# Point mutations in a nanobody designed against a 4VR domain protein

The target is a 4-vinyl reductase (4VR) domain-containing protein from Spirochaetota: MKITFNQQFDSERMRQYINQDPSVLHCHHYATLYTKLALDMQELQAPRLLSESMEEAMYTVFKKYFVCDNISSLQDKIKVTEEIFRLTGLGLLEIRFNSERGSAVMKHSHLDEGWIKKWGHAKHPVNFTGQGYIAAAFAVISDEWIGSYEVKEIKSIVCGDSFSEFSVQKKDGRN

The starting binder is a nanobody of 113 residues: EVQLVESGGGVVQPGGSLRLSCVASRITIRLLRMAWYRQTPGNQRDWLATILRSGDIFYADSVKGRFTVSRDNAKNTVYLQMNSLRPEDTALYYCRDSLYDYWGQGTLVTVSS

Computed backbone of the complex, before any changes:
């Protein structure tokens, strides 16, 4: 399945767009910087704030995409969420969907690989934006409201694992 | 440290209106994804509405069109405006913050003639 991924550059304003959204090219320094800041501010719940912020953004992007591109089948929804991750350069994501308990795997991760390059291995997983992305993906795939899924990174490339793995569980009290 | 306090509950006749308030302390409300829930005895808490940090709002079908959420950053408060109240809206109403996973103590709404 080929997904809509239009890149445009306005040479008058020196501005990049992806699917009409203003965008800028980042290297791993930006992703690792804001992730490190979040980790350093755990008493303010900054890791969770970062995850929720990504979740809110991607939930909106996915919902709009599904409507505009007439994506309705379970398989197509999964594919779209995986392909957007890959085409934006975030890495290689595999969604293992189950509406109550699922998982996701990243064999390659821009954030984790950049983290190792910059600071070396970590004791604990740090891919807070990845958690938010996956939470949004599960919510839109299952046609549930934002916040319906809890995601926890249980294996991580930054910790020395060969791939990152996320557990995904539907939250109680929303049946 | 961070606290959420609901208020504005009371007794109202069917067809009436109430406005509930949820005041946050020790954190700015702008950082919070806030939700309203309600609970009747012996039942799970029912989700009613969520307001995102962006200001986007989502409603459960059961209350869409009758309930409205708003946020006042100056008062650090989220509101639930409840209109066209019905006896089945009788419940203990809670606000919840997803960032810290805090719940308020609840405010009781009773709709009866």

The site centres on a helical stretch of the target that carries R48, L49, Y59 and the acidic residues E52, E55 and E56. Target loops add Q45, W145, I146 and the segment around K171. Both chains are numbered sequentially, without an antibody numbering scheme.

All structures and outcomes here come from structure prediction, and real binding may differ. Each candidate mutates the reference, meaning the best nanobody so far, and is compared with it.

## R33Y and L52F

With R33Y and L52F, the nanobody is expected to be a much weaker binder. In the reference, R33 of CDR1 forms salt bridges with target E55 and E56 and a hydrogen bond to the E52 backbone, while L52 of CDR2 rests on target E56 and I146. The candidate has no reliable predicted placement. Lost charge, added bulk or both could be responsible.

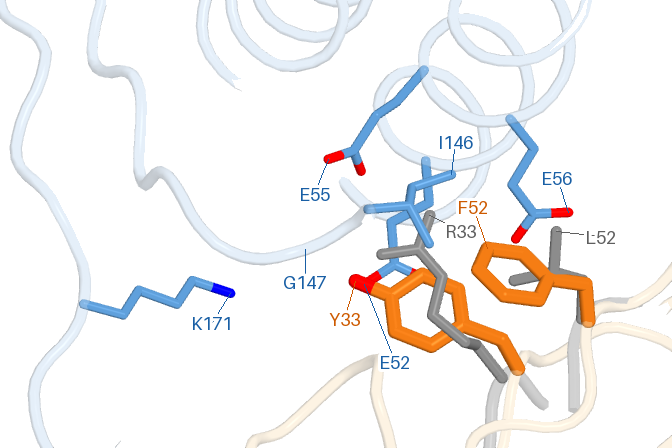
R33Y and L52F overlaid on the reference pose near target E52, E55, E56 and I146, with old side chains gray, new ones orange and target residues blue. In every panel, a dashed line is a polar contact in that particular model; the text follows the consensus of the predictions, so the two can differ.

## S98G

S98G is expected to give a weaker binder. This CDR3 serine hydrogen-bonds to target E52 and, through its backbone, to R48. Glycine removes the hydroxyl and may loosen the loop, which could explain why the complex becomes uncertain.

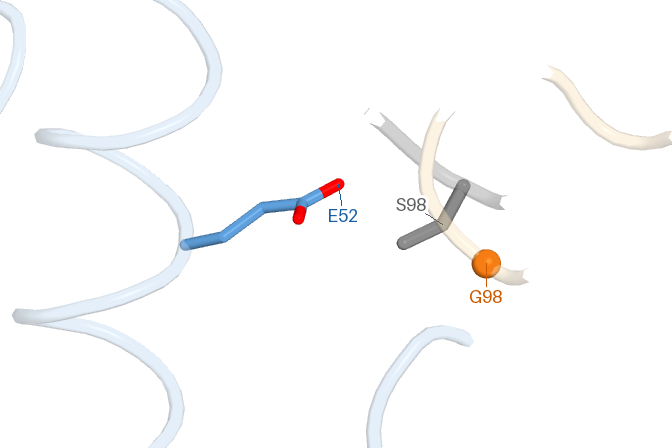
S98G beside target E52.

## L99E

A much weaker binder is expected from L99E. The CDR3 leucine lies against target Q45, R48 and L49, and no dependable pose emerges without it. Although R48 is positive, this patch probably suits a hydrocarbon side chain better than a carboxylate.

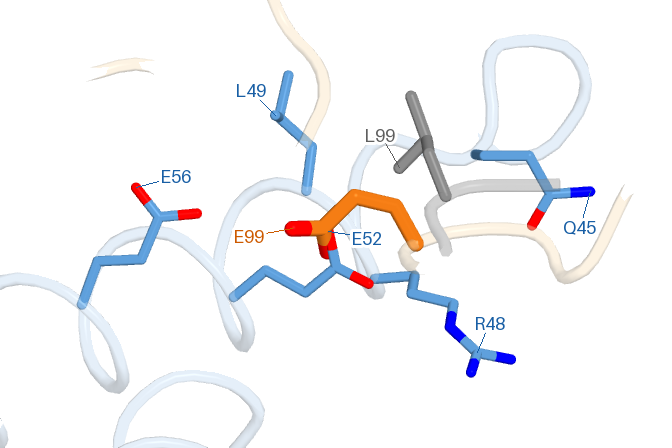
L99E overlaid on the reference pose near target Q45, R48 and L49.

## I57P and F58Y

The CDR2 pair I57P and F58Y is expected to make a weaker binder, with an uncertain position on the target. I57 has no consistent contact, whereas F58 sits against target Y59 and I146. Proline may distort the backbone, or the added hydroxyl may fit poorly.

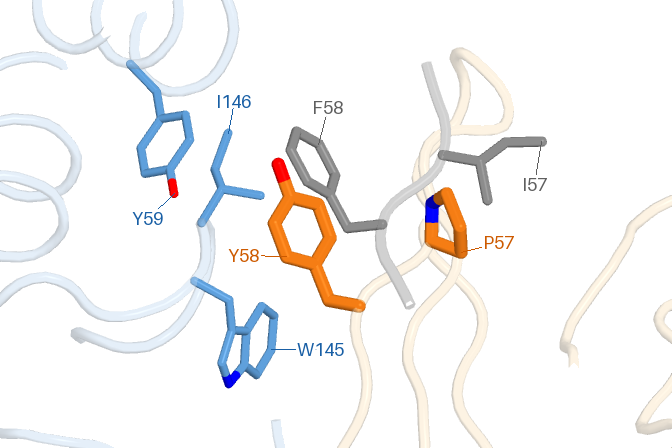
I57P and F58Y near target Y59, W145 and I146.

## R33Y and R53E

Combining R33Y with R53E is expected to yield a much weaker binder that cannot be placed with confidence. R53, in CDR2, normally touches target L49 and forms salt bridges with E52 and E56. The candidate removes both arginines from the acidic patch and introduces a negative charge, so repulsion is a plausible contributor.

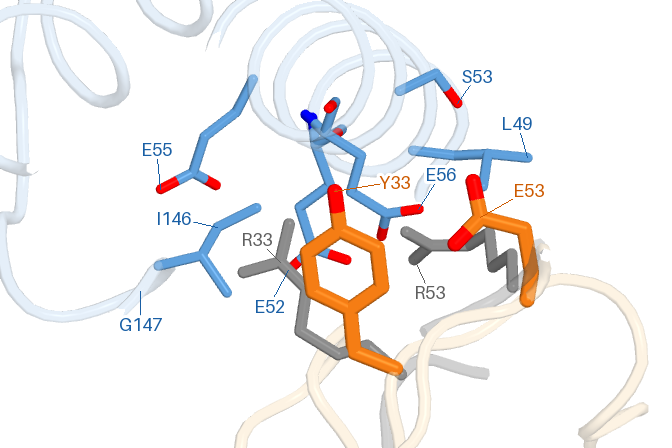
R33Y and R53E overlaid on the reference pose near target E52, E55 and E56.

## R30S and L31I

With R30S and L31I in CDR1, the nanobody is expected to be a stronger binder, and it becomes the reference. Position 30 makes no lasting contact before or after, and either residue at 31 only grazes target L49. Binder R53 gains packing against target E56, which suggests an indirect effect, though neither mutation can be credited alone.

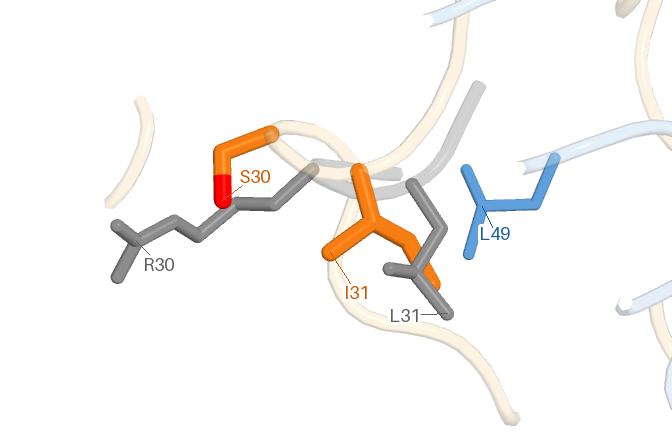
R30S and L31I near target L49.

## R33K and L52R

R33K with L52R is expected to be a much weaker binder, and its pose is unresolved. Lysine keeps the charge facing the target's glutamates but lacks arginine's broad hydrogen-bonding group. L52R also brings a charge to a position that touches the nonpolar target I146. Extra positive charge alone does not seem sufficient.

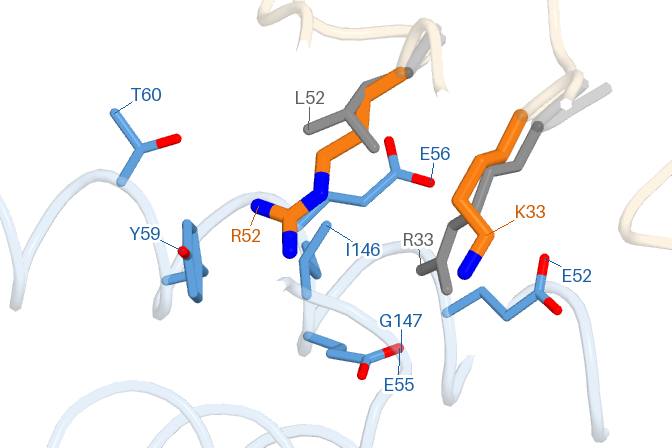
R33K and L52R overlaid on the reference pose near target E55, E56 and I146.

## R33N

On its own, R33N is expected to produce a much weaker binder, with no trustworthy pose. Asparagine is short and neutral, so it cannot replace the salt bridges to target E55 and E56. This single change shows that losing R33 can be enough to undo the modelled interface.

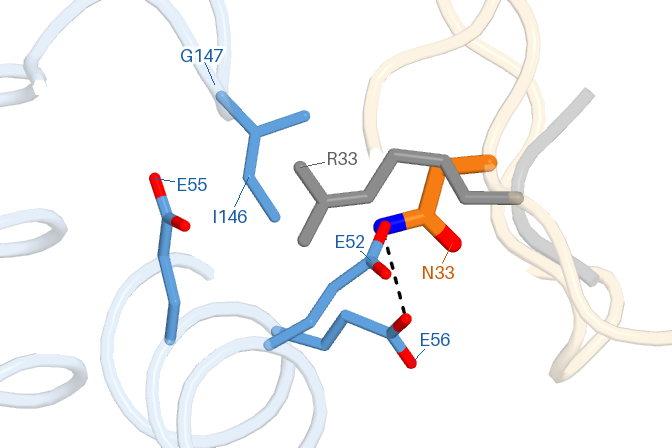
R33N facing target E52, E55 and E56.

## L52I

L52I is expected to make a stronger binder and is carried forward. Isoleucine touches target E56 and I146 just as leucine does, while framework Q44 loses contact with target R174. These contacts do not explain the gain, though earlier branching of the side chain may improve the fit.

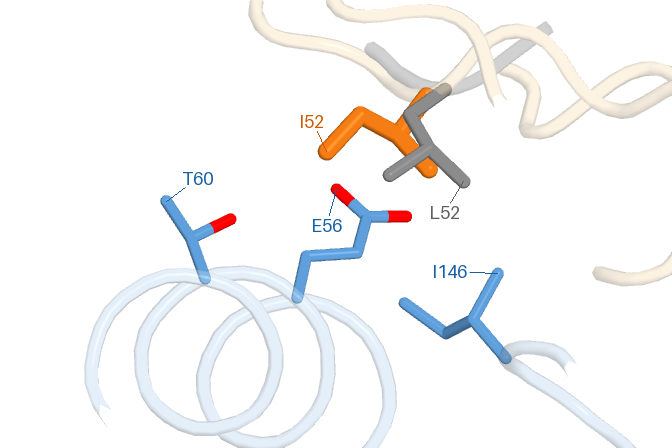
L52I near target E56, T60 and I146.

## R96Y

A much stronger binder is expected from R96Y, which enters the reference. At the base of CDR3, R96 hydrogen-bonds to the backbone of target N175 but lies near the like charge of R48. Tyrosine only brushes target K171, so relief of repulsion is a likelier explanation than new packing. Binder R33 also trades its hydrogen bond to the target E52 backbone for a salt bridge with that residue. R33 and F58 lose contact with target I146 and W145, respectively.

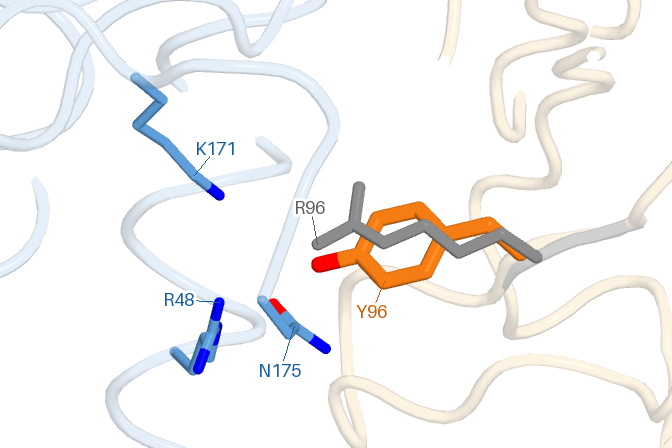
R96Y near target R48, K171 and N175.

## R33S and Y100V

The candidate carrying R33S and Y100V is expected to be a much weaker binder and has no convincing placement. Serine cannot reproduce the salt bridges to target E52, E55 and E56, and valine replaces the CDR3 ring that rests on target Q45. Losing R33 could suffice, so little is learned about Y100.

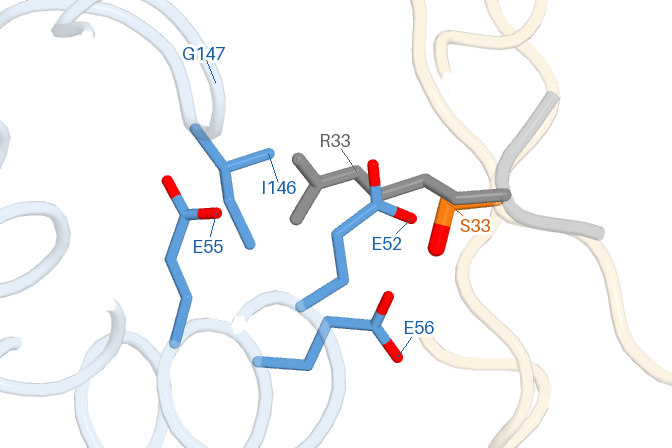
R33S overlaid on the reference pose near target E52, E55 and E56.

## L99W

L99W is expected to be a much weaker binder. Tryptophan keeps leucine's contacts with target Q45, R48 and L49, reaches E52 and adds a backbone hydrogen bond to R48. However, target E52 loses its salt bridge and packing with binder R33 and its hydrogen bond with S98. The large ring probably disturbs this polar network, at a cost that new contacts do not repay.

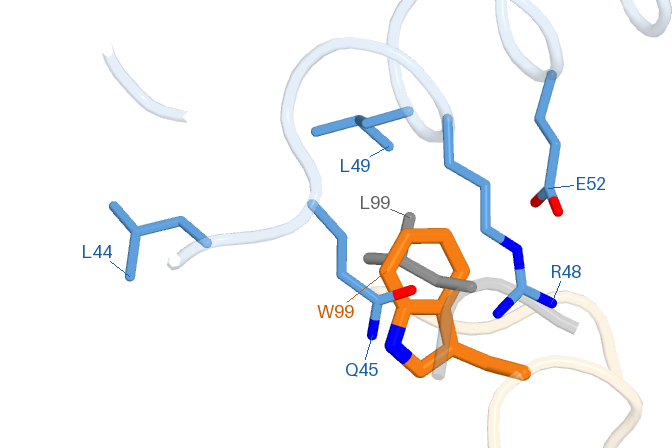
L99W among target Q45, R48, L49 and E52.

## L99E in the current reference

Here too, L99E is expected to give a much weaker binder. Replacing the leucine on target Q45, R48 and L49 again leaves the pose undetermined, so the mutations adopted since do not appear to compensate.

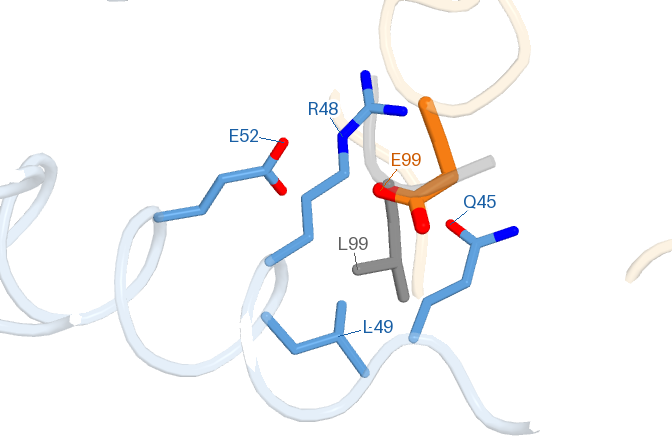
L99E near target Q45, R48, L49 and E52.

## R33H and R53Y

Together, R33H and R53Y are expected to make a much weaker binder, without a reliable pose. Mostly neutral rings replace both arginines that pair with target E52 and E56, probably leaving the acidic patch without suitable partners.

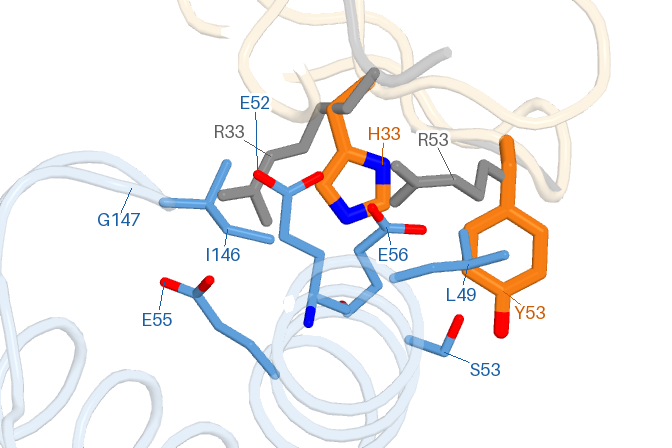
R33H and R53Y overlaid on the reference pose near target E52, E55 and E56.

## F58Y and Y96R

With F58Y and the reversion Y96R, a much weaker binder is expected. Y58 keeps contact with target Y59 and adds I146, but R96 again sits near target R48, and binder R33 loses its salt bridge to E52. This mirrors the effect of R96Y and points to the restored charge, although F58Y may contribute.

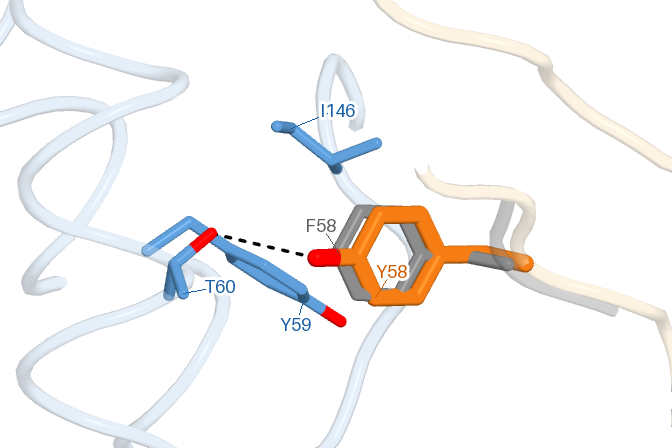
F58Y near target Y59, T60 and I146.

## L99D

L99D is expected to yield a much weaker binder whose position is uncertain. Aspartate offers even less nonpolar surface than glutamate to target Q45, R48 and L49, and nearby E52 may repel it.

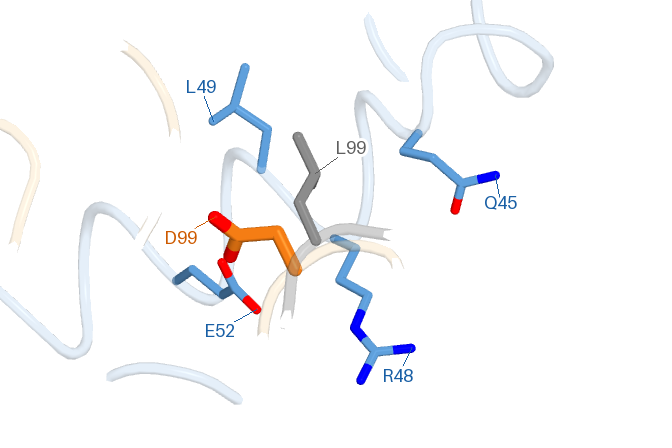
L99D overlaid on the reference pose near target R48, L49 and E52.

## T50M and R53K

The CDR2 mutations T50M and R53K are expected to give a much weaker binder. Methionine touches target I146 as threonine does. Lysine keeps the salt bridges to target E52 and E56 but no longer packs against E52, and binder R33 loses its salt bridge there. Looser engagement of E52 may matter, but the two mutations cannot be separated.

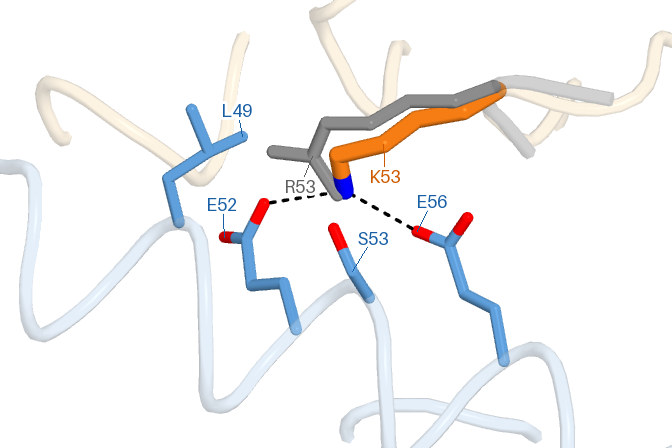
R53K near target L49, E52 and E56.

## R53K and Y96H

R53K paired with Y96H is also expected to be a much weaker binder. K53 again loses packing on target E52, and R33 its salt bridge to it. H96 makes no consistent contact, and binder T50 leaves target I146. The repeated pattern casts suspicion on lysine at 53 without isolating it.

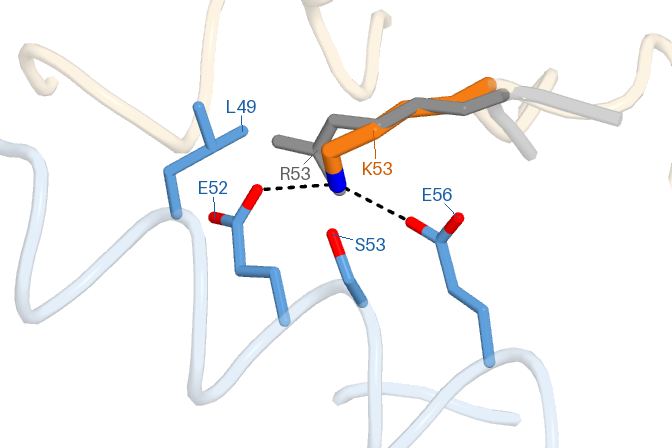
R53K facing target L49, E52, S53 and E56.

## The resulting nanobody

The best design carries R30S, L31I, L52I and R96Y: EVQLVESGGGVVQPGGSLRLSCVASRITISILRMAWYRQTPGNQRDWLATIIRSGDIFYADSVKGRFTVSRDNAKNTVYLQMNSLRPEDTALYYCYDSLYDYWGQGTLVTVSS

It is expected to be a much stronger binder than the starting nanobody, and its interface is predicted with confidence.

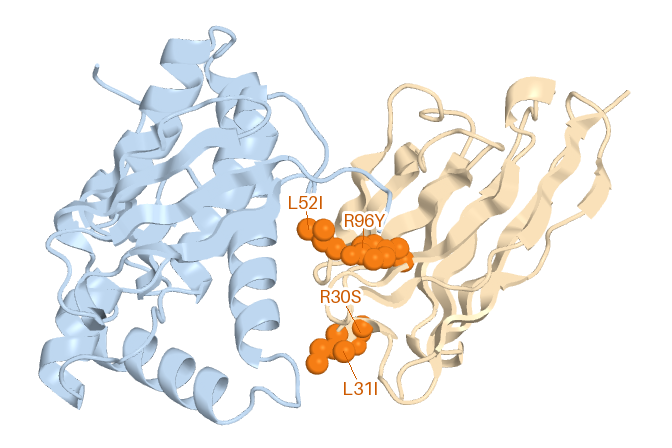
The final complex, with the target pale blue, the binder pale orange and side chains that differ from the start as orange spheres.

## What the target asks of a binder

The predictions favor arginines at binder positions 33 and 53, facing the target's acidic patch of E52, E55 and E56, with S98 adding a hydrogen bond to E52. The evidence is firmer for R33, since R53 is only ever changed alongside another residue.

Around this core, they favor moderately sized nonpolar side chains: leucine at 99 against target Q45, R48 and L49, and isoleucine at 52 against E56. Binder T50, F58, Y100 and framework W47 extend the interface over target I146, Y59, Q45 and W145, respectively, though none is tested alone. Position 96 does best with neutral tyrosine, and S30 and I31 help as a pair.

The changes to avoid are arginine at 96 near target R48, acidic or very bulky residues at 99, glycine at 98, and replacement of either central arginine. Extra contacts appear to be of little use when they disturb the network around target E52.